# Mutating a minibinder against a universal stress protein

The target is a universal stress protein from Anaeromyxobacter.

Target sequence: MATFKHVLAATDFSEASGRALEMACTIARDSGARLTVAHVAEVPTYTEFAAPVDLVTPITDLAETKLEELLKSVRDVCPGVKGAVRVGAPWEQILAAAAEVGADLVVVGTHGRRGFAHAFMGSVAERVVRLSPIPVLTVRSRIPS

Starting binder sequence: MKFSELEDEDGFRIFEAELPDDEEASDALYFYVPEDAERPSEEARRNYYAMVEYLKDLAERLSQ

All structures and binding effects here are inferred by computation; none is measured.

## The binder's third strand and the helix beside it

Step 1 introduces A28D and P40Y, and the predicted complex is much tighter than the starting one. In the binder's third strand, Asp28 keeps alanine's backbone hydrogen bond to target Arg140 and adds salt bridges to Arg140 and Arg142. Tyr40, in a binder loop, only grazes target Pro133. A carboxylate between two arginines is the likelier source of the gain, though the mutations arrive together and the pose shifts. This design becomes the parent.

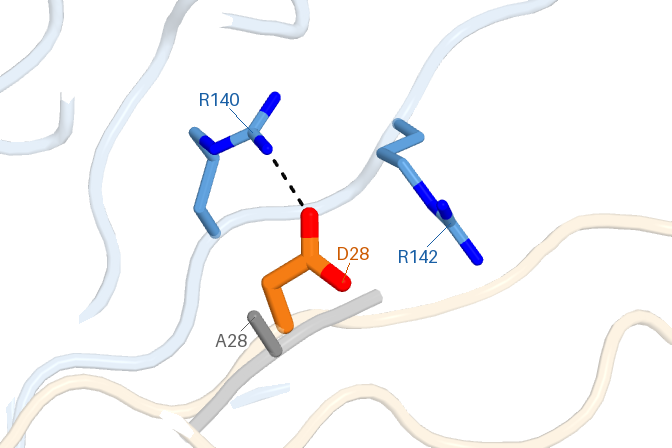
A28D with target Arg140 and Arg142, showing the old side chain in gray, the new one in orange and target residues in blue. Only one of the repeated predictions is pictured each time, with dashes for its possible hydrogen bonds; the text follows the consensus of the predictions, so the two can differ.

Step 2 tries Y32W, which seems to hurt predicted binding. Tyr32, farther along the same strand, rests on target Met121 and Val129. Tryptophan also reaches target Ala117, His118, Val136 and Thr138, but the pose shifts and binder Tyr30 loses a backbone hydrogen bond to Thr138. The larger ring may gain its contacts at the expense of strand pairing.

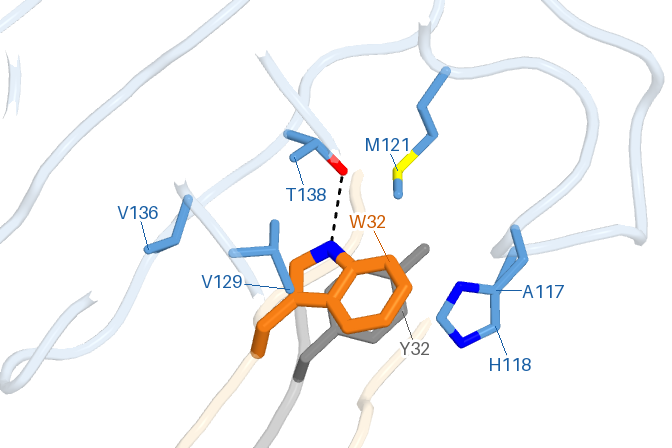
Y32W with target Ala117, His118, Met121, Val129, Val136 and Thr138.

Step 3 makes A44L and Y54A in the binder's helix. Computationally, this variant binds far less favorably than the parent. Leu44 gains contact with target Asp104, but Ala54 gives up tyrosine's packing on target Ile27 and Asp30 and its hydrogen bond to Asp30. Losing a ring that serves both nonpolar and polar partners is the probable cost.

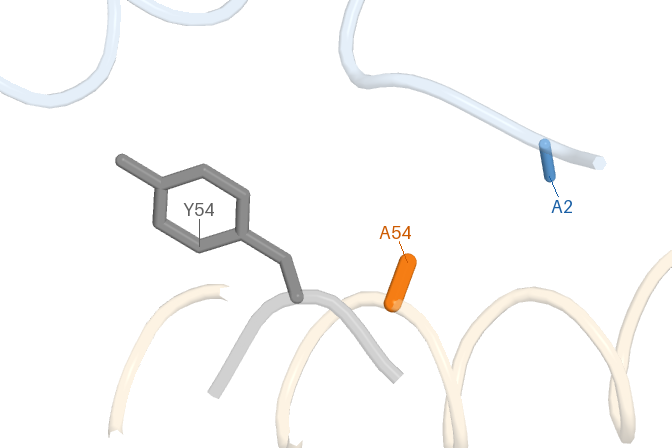
Y54A near target Ala2, with the old binder laid onto the new pose.

Step 4 combines L29A, E43R, A44R and L55I, and the modelled consequence is a large loss. Binder Leu29 packs against target Met23 and Val139, whereas alanine hardly reaches the surface. In the helix, Ile55 loses leucine's contact with target Leu137, and neither arginine finds a steady partner. The pose shifts, plausibly because the hydrophobic center is underfilled.

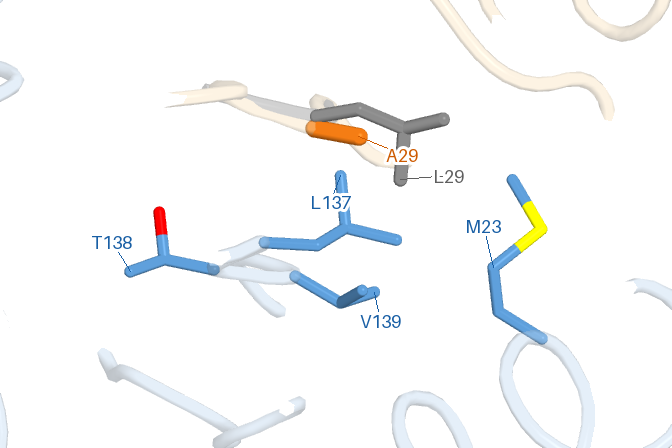
L29A with target Met23, Leu137, Thr138 and Val139.

Step 5 brings in L29F, F31Y, L55F and L58F, and we'd expect far weaker binding than the parent's. The original binder residues cover target Met23, Pro135, Val136, Leu137 and Val139. With all four enlarged, no reliable pose emerges, so new contacts cannot be read. Crowding is a reasonable guess.

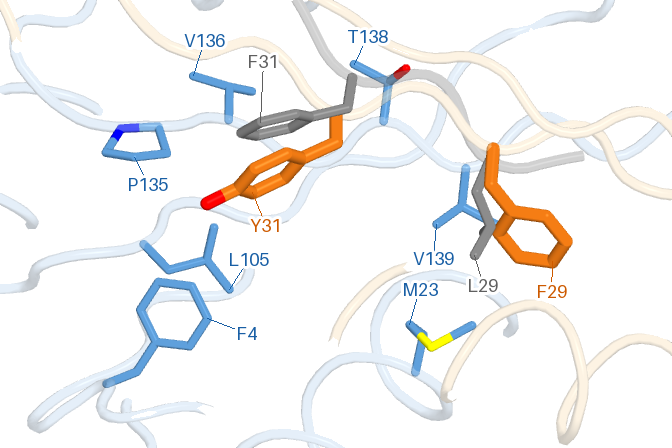
F31Y and L29F with target residues including Met23, Pro135, Val136 and Val139.

## Along the strand that faces target Arg19 and Arg142

Step 6 makes S26L, D27P, Y40F and A50Y, and the predicted complex is about as tight as the parent's. Binder position 26 loses its hydrogen bonds to target Arg142, and Pro27 drops aspartate's salt bridge to target Arg19 while still touching Val139. Phe40 grazes target Pro133 as tyrosine does, and helix residue Tyr50 extends alanine's contact with target Ala2 to Thr3 and Phe4. Either the lost bonds matter little or the new packing offsets them.

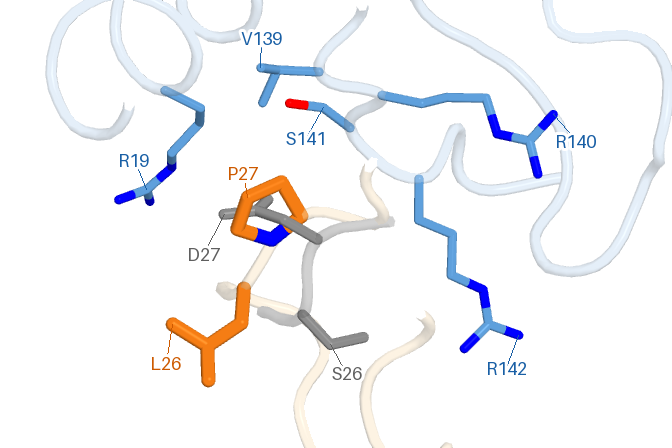
D27P and S26L with target Arg19, Val139, Arg140, Ser141 and Arg142.

Step 7 tries A25S, which seems to do nothing to predicted binding. Ala25, at the start of the binder's third strand, brushes target Arg19 and Arg142; serine hydrogen-bonds to Arg19. Such a bond may do little more than replace bonds to water.

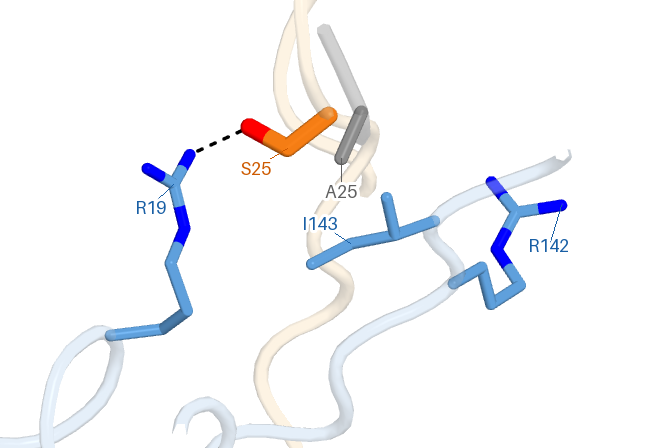
A25S with target Arg19, Arg142 and Ile143.

Step 8 makes F31L alone, and computationally the binder does better than the parent. Binder Phe31 packs on target Pro135, Val136 and Leu137, while leucine only skims the first two, and a few contacts elsewhere disappear. The contacts do not explain the gain, though a smaller side chain may fit more easily between strand and helix. F31L is carried forward.

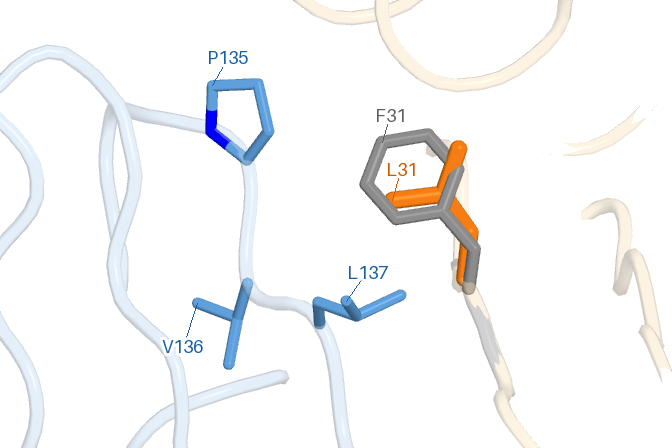
F31L with target Pro135, Val136 and Leu137.

Step 9 combines L19E, A25I, L29H and M51A, for a large predicted loss. Binder His29 keeps leucine's partners, target Met23 and Val139, but puts a polar ring against them. Helix residue Ala51 retains only target Phe4, where methionine also reaches Leu105 and Leu137. The pose shifts: binder Glu19 pairs with target Arg130, binder Asp10 and Phe12 let go of it, and Ile25 grazes target Leu137. Weaker hydrophobic packing is a plausible cause.

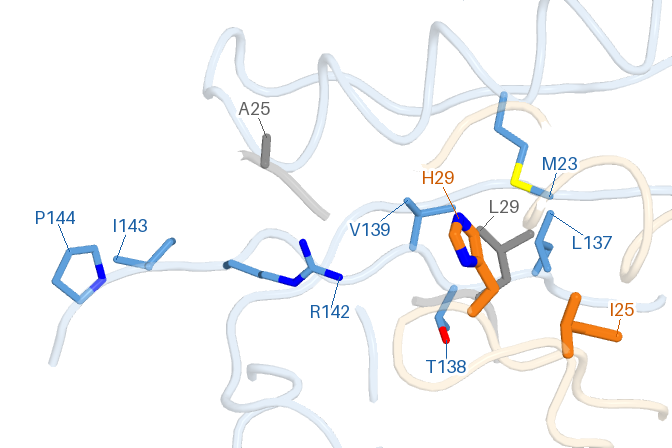
L29H and A25I with target residues including Met23, Leu137, Val139 and Arg142.

Step 10 pairs D27S with D28W, and we'd expect binding on par with the parent's. The binder loses its salt bridges from these positions to target Arg19 and Arg140. Trp28 keeps the backbone hydrogen bond to Arg140 and lies against both Arg140 and Arg142. Aromatic rings pack well on arginine, which may compensate, so charge at position 28 does not look indispensable.

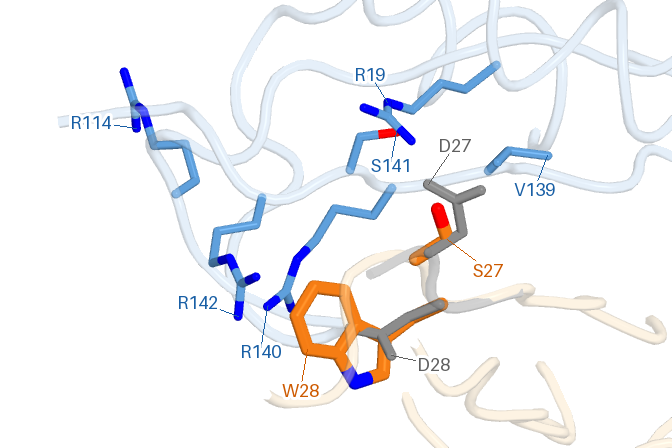
D28W and D27S with target residues including Arg19, Arg140 and Arg142.

Step 11 makes A25V, S26I, D27L and L29V, and the predicted complex is tighter than the parent's. Binder Val25 now packs on target Arg19 and Ser141. Ile26 keeps the backbone bond to target Arg142 and adds packing on it and Pro144. Leu27 trades the Arg19 salt bridge for nonpolar contact spanning target Arg19, Val139 and Ser141, and Val29 adds target Leu137 to Met23 and Val139. Binder Glu18 also gains a salt bridge to Arg142. Covering the arginines' aliphatic stems may help, as may the strand preference of valine and isoleucine, but no mutation is isolated. All four pass into the new parent.

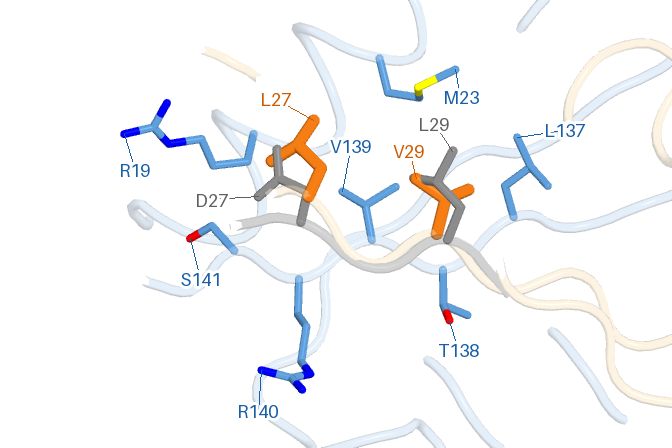
D27L and L29V with target residues including Arg19, Met23, Leu137, Val139 and Ser141.

Step 12 brings E16S, L27I, Y48W and R61E, which together seem to hurt predicted binding. Binder Ile27 loses leucine's contact with target Val139. In the helix, Glu61 gives up arginine's salt bridge to target Asp30 and brings a like charge to that area. Trp48 spreads from target Pro135 onto Pro133 and Ile134, evidently without compensating, and binder position 16 has no steady contact either way.

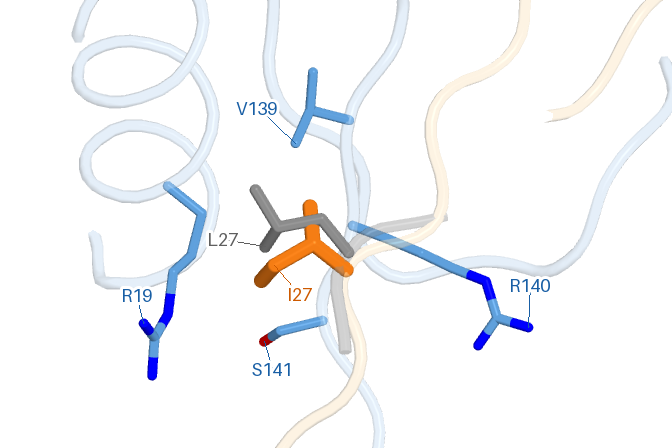
L27I with target Arg19, Val139, Arg140 and Ser141.

Step 13 combines I14M, L27I, D28Q and Y32E. Computationally, the variant binds far less favorably than the parent. Binder Gln28 hydrogen-bonds to target Arg140 but forms neither of aspartate's salt bridges, and Ile27 touches only target Arg19. Glu32 loses tyrosine's contact with target Phe120 and sets a charge against Val129, while binder Met14 picks up target Ala117. Several losses along the strand probably add up.

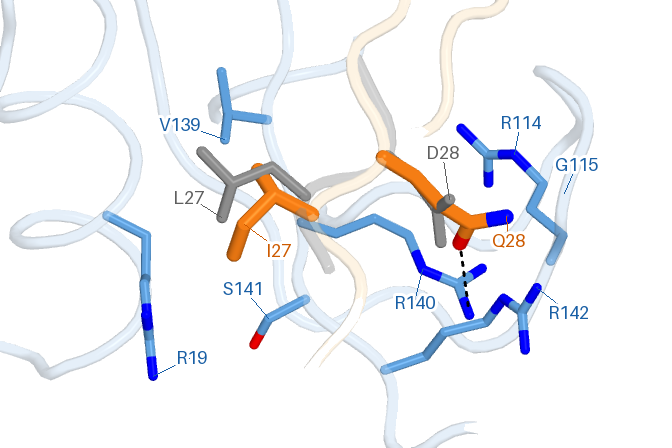
D28Q and L27I with target residues including Arg19, Val139, Arg140 and Arg142.

## The helix face and the edges of the interface

Step 14 pairs E24Y with N47S, and the modelled result is a large loss. Binder loop position 24 grazes target Arg142, Ile143 and Pro144 with either side chain. In the helix, Ser47 keeps target Pro135 but loses asparagine's contact with Phe4, and binder Asp22 loses its salt bridge to target Arg19. These modest changes do not fully explain the drop.

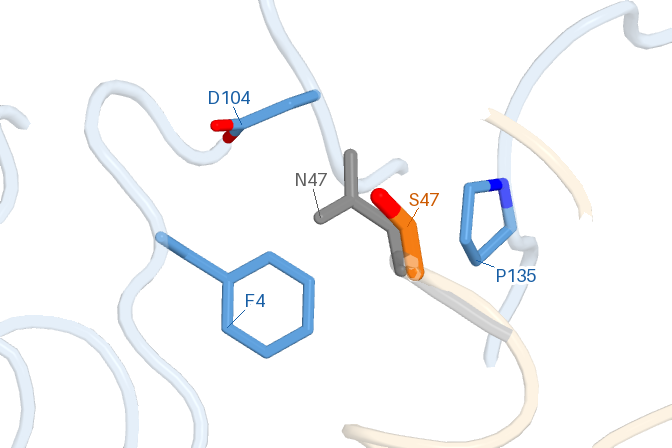
N47S with target Phe4, Asp104 and Pro135.

Step 15 makes D28W and M51I, and we'd expect much weaker binding than the parent's. Binder Trp28 again replaces salt bridges with packing on target Arg140 and Arg142. Met51 reaches target Phe4, Ile27, Leu105 and Leu137, but the shorter, branched isoleucine reaches only Phe4 and Leu137. Since D28W is tolerated in step 10, suspicion falls on M51I, although the parent has changed since then.

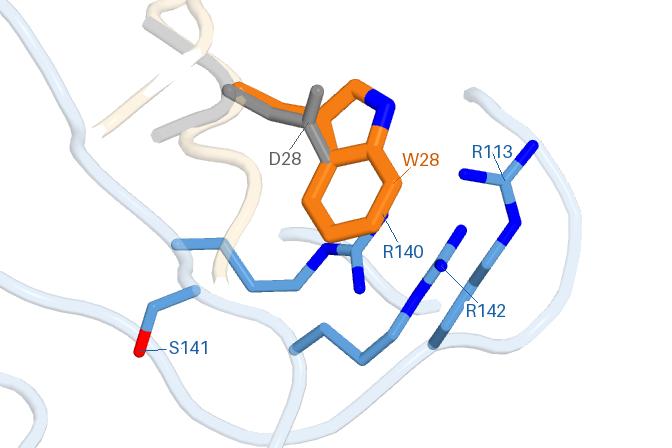
D28W with target Arg113, Arg140, Ser141 and Arg142.

Step 16 combines E7N, D10W, E18R and I26L, and the predicted complex is much looser than the parent's. Binder Trp10 packs on target Arg130 in place of a salt bridge, and Arg18 loses glutamate's salt bridge to target Arg142. Leu26 keeps its backbone bond but loses the packing on target Arg142 and Pro144; binder position 7 stays out of steady contact. The pose shifts, perhaps because two acidic partners of the target's arginines go at once.

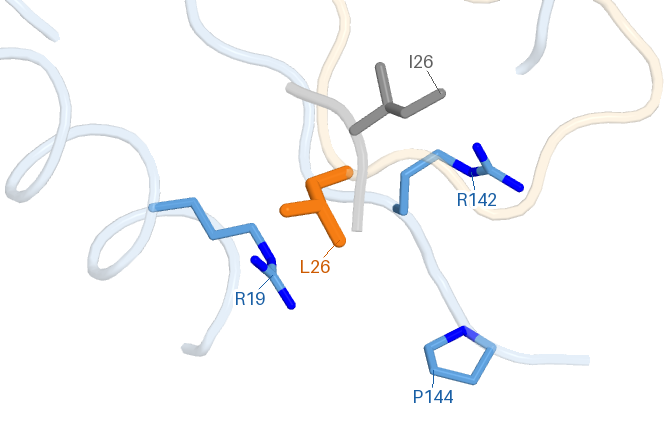
I26L with target Arg19, Arg142 and Pro144.

Step 17 tries E24Y with M51K, which seems to hurt predicted binding badly. No trustworthy pose is found. In the parent, Glu24 only brushes the target, while Met51 fills the hydrophobic patch around target Phe4 and Leu137, where burying a lysine should be costly. E24Y also appears in step 14's loss, however, so it may share the blame.

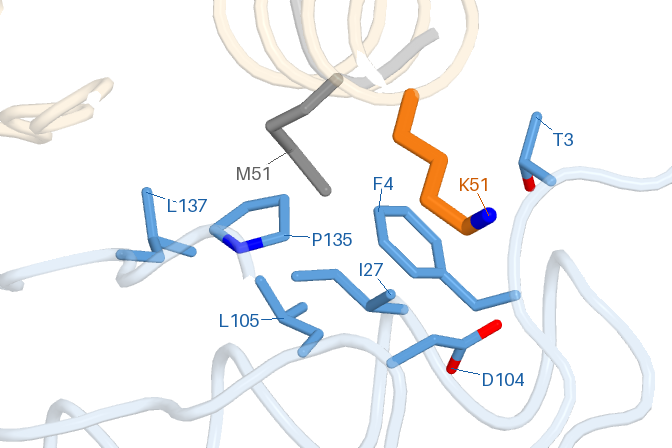
M51K with target residues including Phe4, Ile27, Leu105 and Leu137.

Step 18 makes E16L and Y54K. Computationally, this binder fares far worse than the parent. Position 16, in its second strand, still has no steady partner. Lys54 merely grazes target Ala2 and Asp30, losing tyrosine's packing on target Ile27 and its hydrogen bond to Asp30. Together with step 3, this suggests that the ring matters and that a charge opposite to Asp30's cannot replace it.

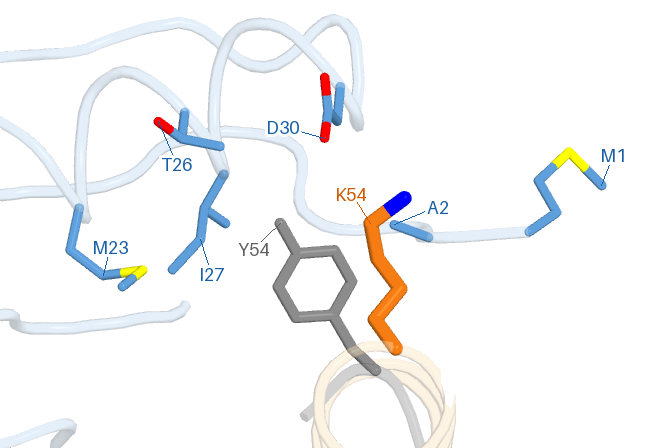
Y54K with target residues including Ala2, Ile27 and Asp30.

Step 19 makes S4R in the binder's first strand, with no real difference in predicted binding. Neither side chain holds a contact with the target, which probably explains the indifference. Binder Phe12 and Tyr32 pick up target Phe116 to no evident benefit, and the parent stands.

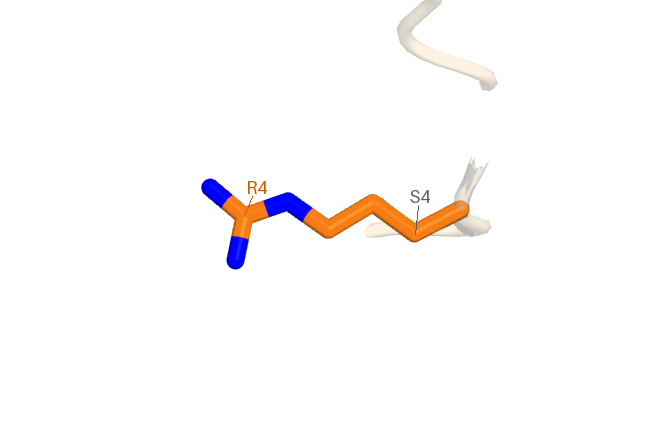
S4R, with no target residue close enough to be drawn.

## What the target wants from a binder

The best design is that of step 11, carrying A25V, S26I, D27L, A28D, L29V, F31L and P40Y. It has a confidently modelled interface and is predicted to bind far better than the start.

Final binder sequence: MKFSELEDEDGFRIFEAELPDDEEVILDVYLYVPEDAERYSEEARRNYYAMVEYLKDLAERLSQ

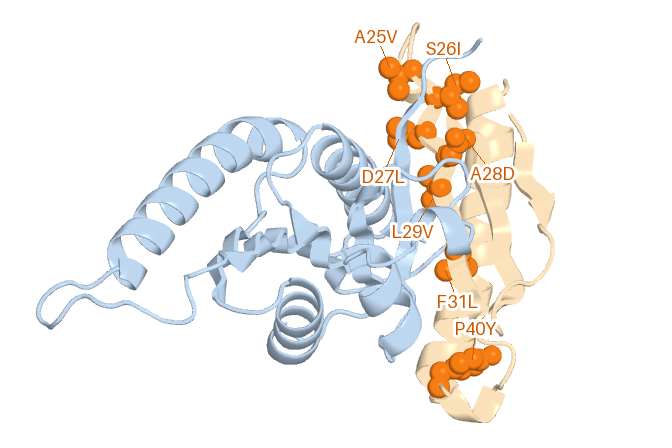
The whole final complex, with the target in pale blue, the binder in pale orange and side chains that differ from the start as orange spheres.

The predictions favor a binder strand that pairs with the target's own, through backbone hydrogen bonds from binder positions 26, 28 and 30 to target Arg142, Arg140 and Thr138. They favor aliphatic side chains at binder positions 25 to 27, valine or leucine at 29 over target Met23 and Val139, and leucine at 31. Aspartate suits position 28, between the two arginines, though tryptophan is tolerated in one setting. At 32, tyrosine is preferred to tryptophan.

On the binder's helix, the predictions favor the long, flexible Met51 in the patch formed by target Phe4, Ile27, Leu105 and Leu137, with Tyr54 against target Ile27 and Asp30 and Arg61 pairing with Asp30. Around the edge, they favor keeping acidic binder residues such as Asp10 and Glu18 opposite target Arg130 and Arg142.

They disfavor shrinking or charging binder positions 51 and 54, putting alanine or histidine at 29, and loading the hydrophobic center with aromatic rings. Most of this rests on mutations made in groups, so individual assignments are tentative. The single mutations at 31 and 32 give the clearest lesson: more contact with this target need not mean better predicted binding.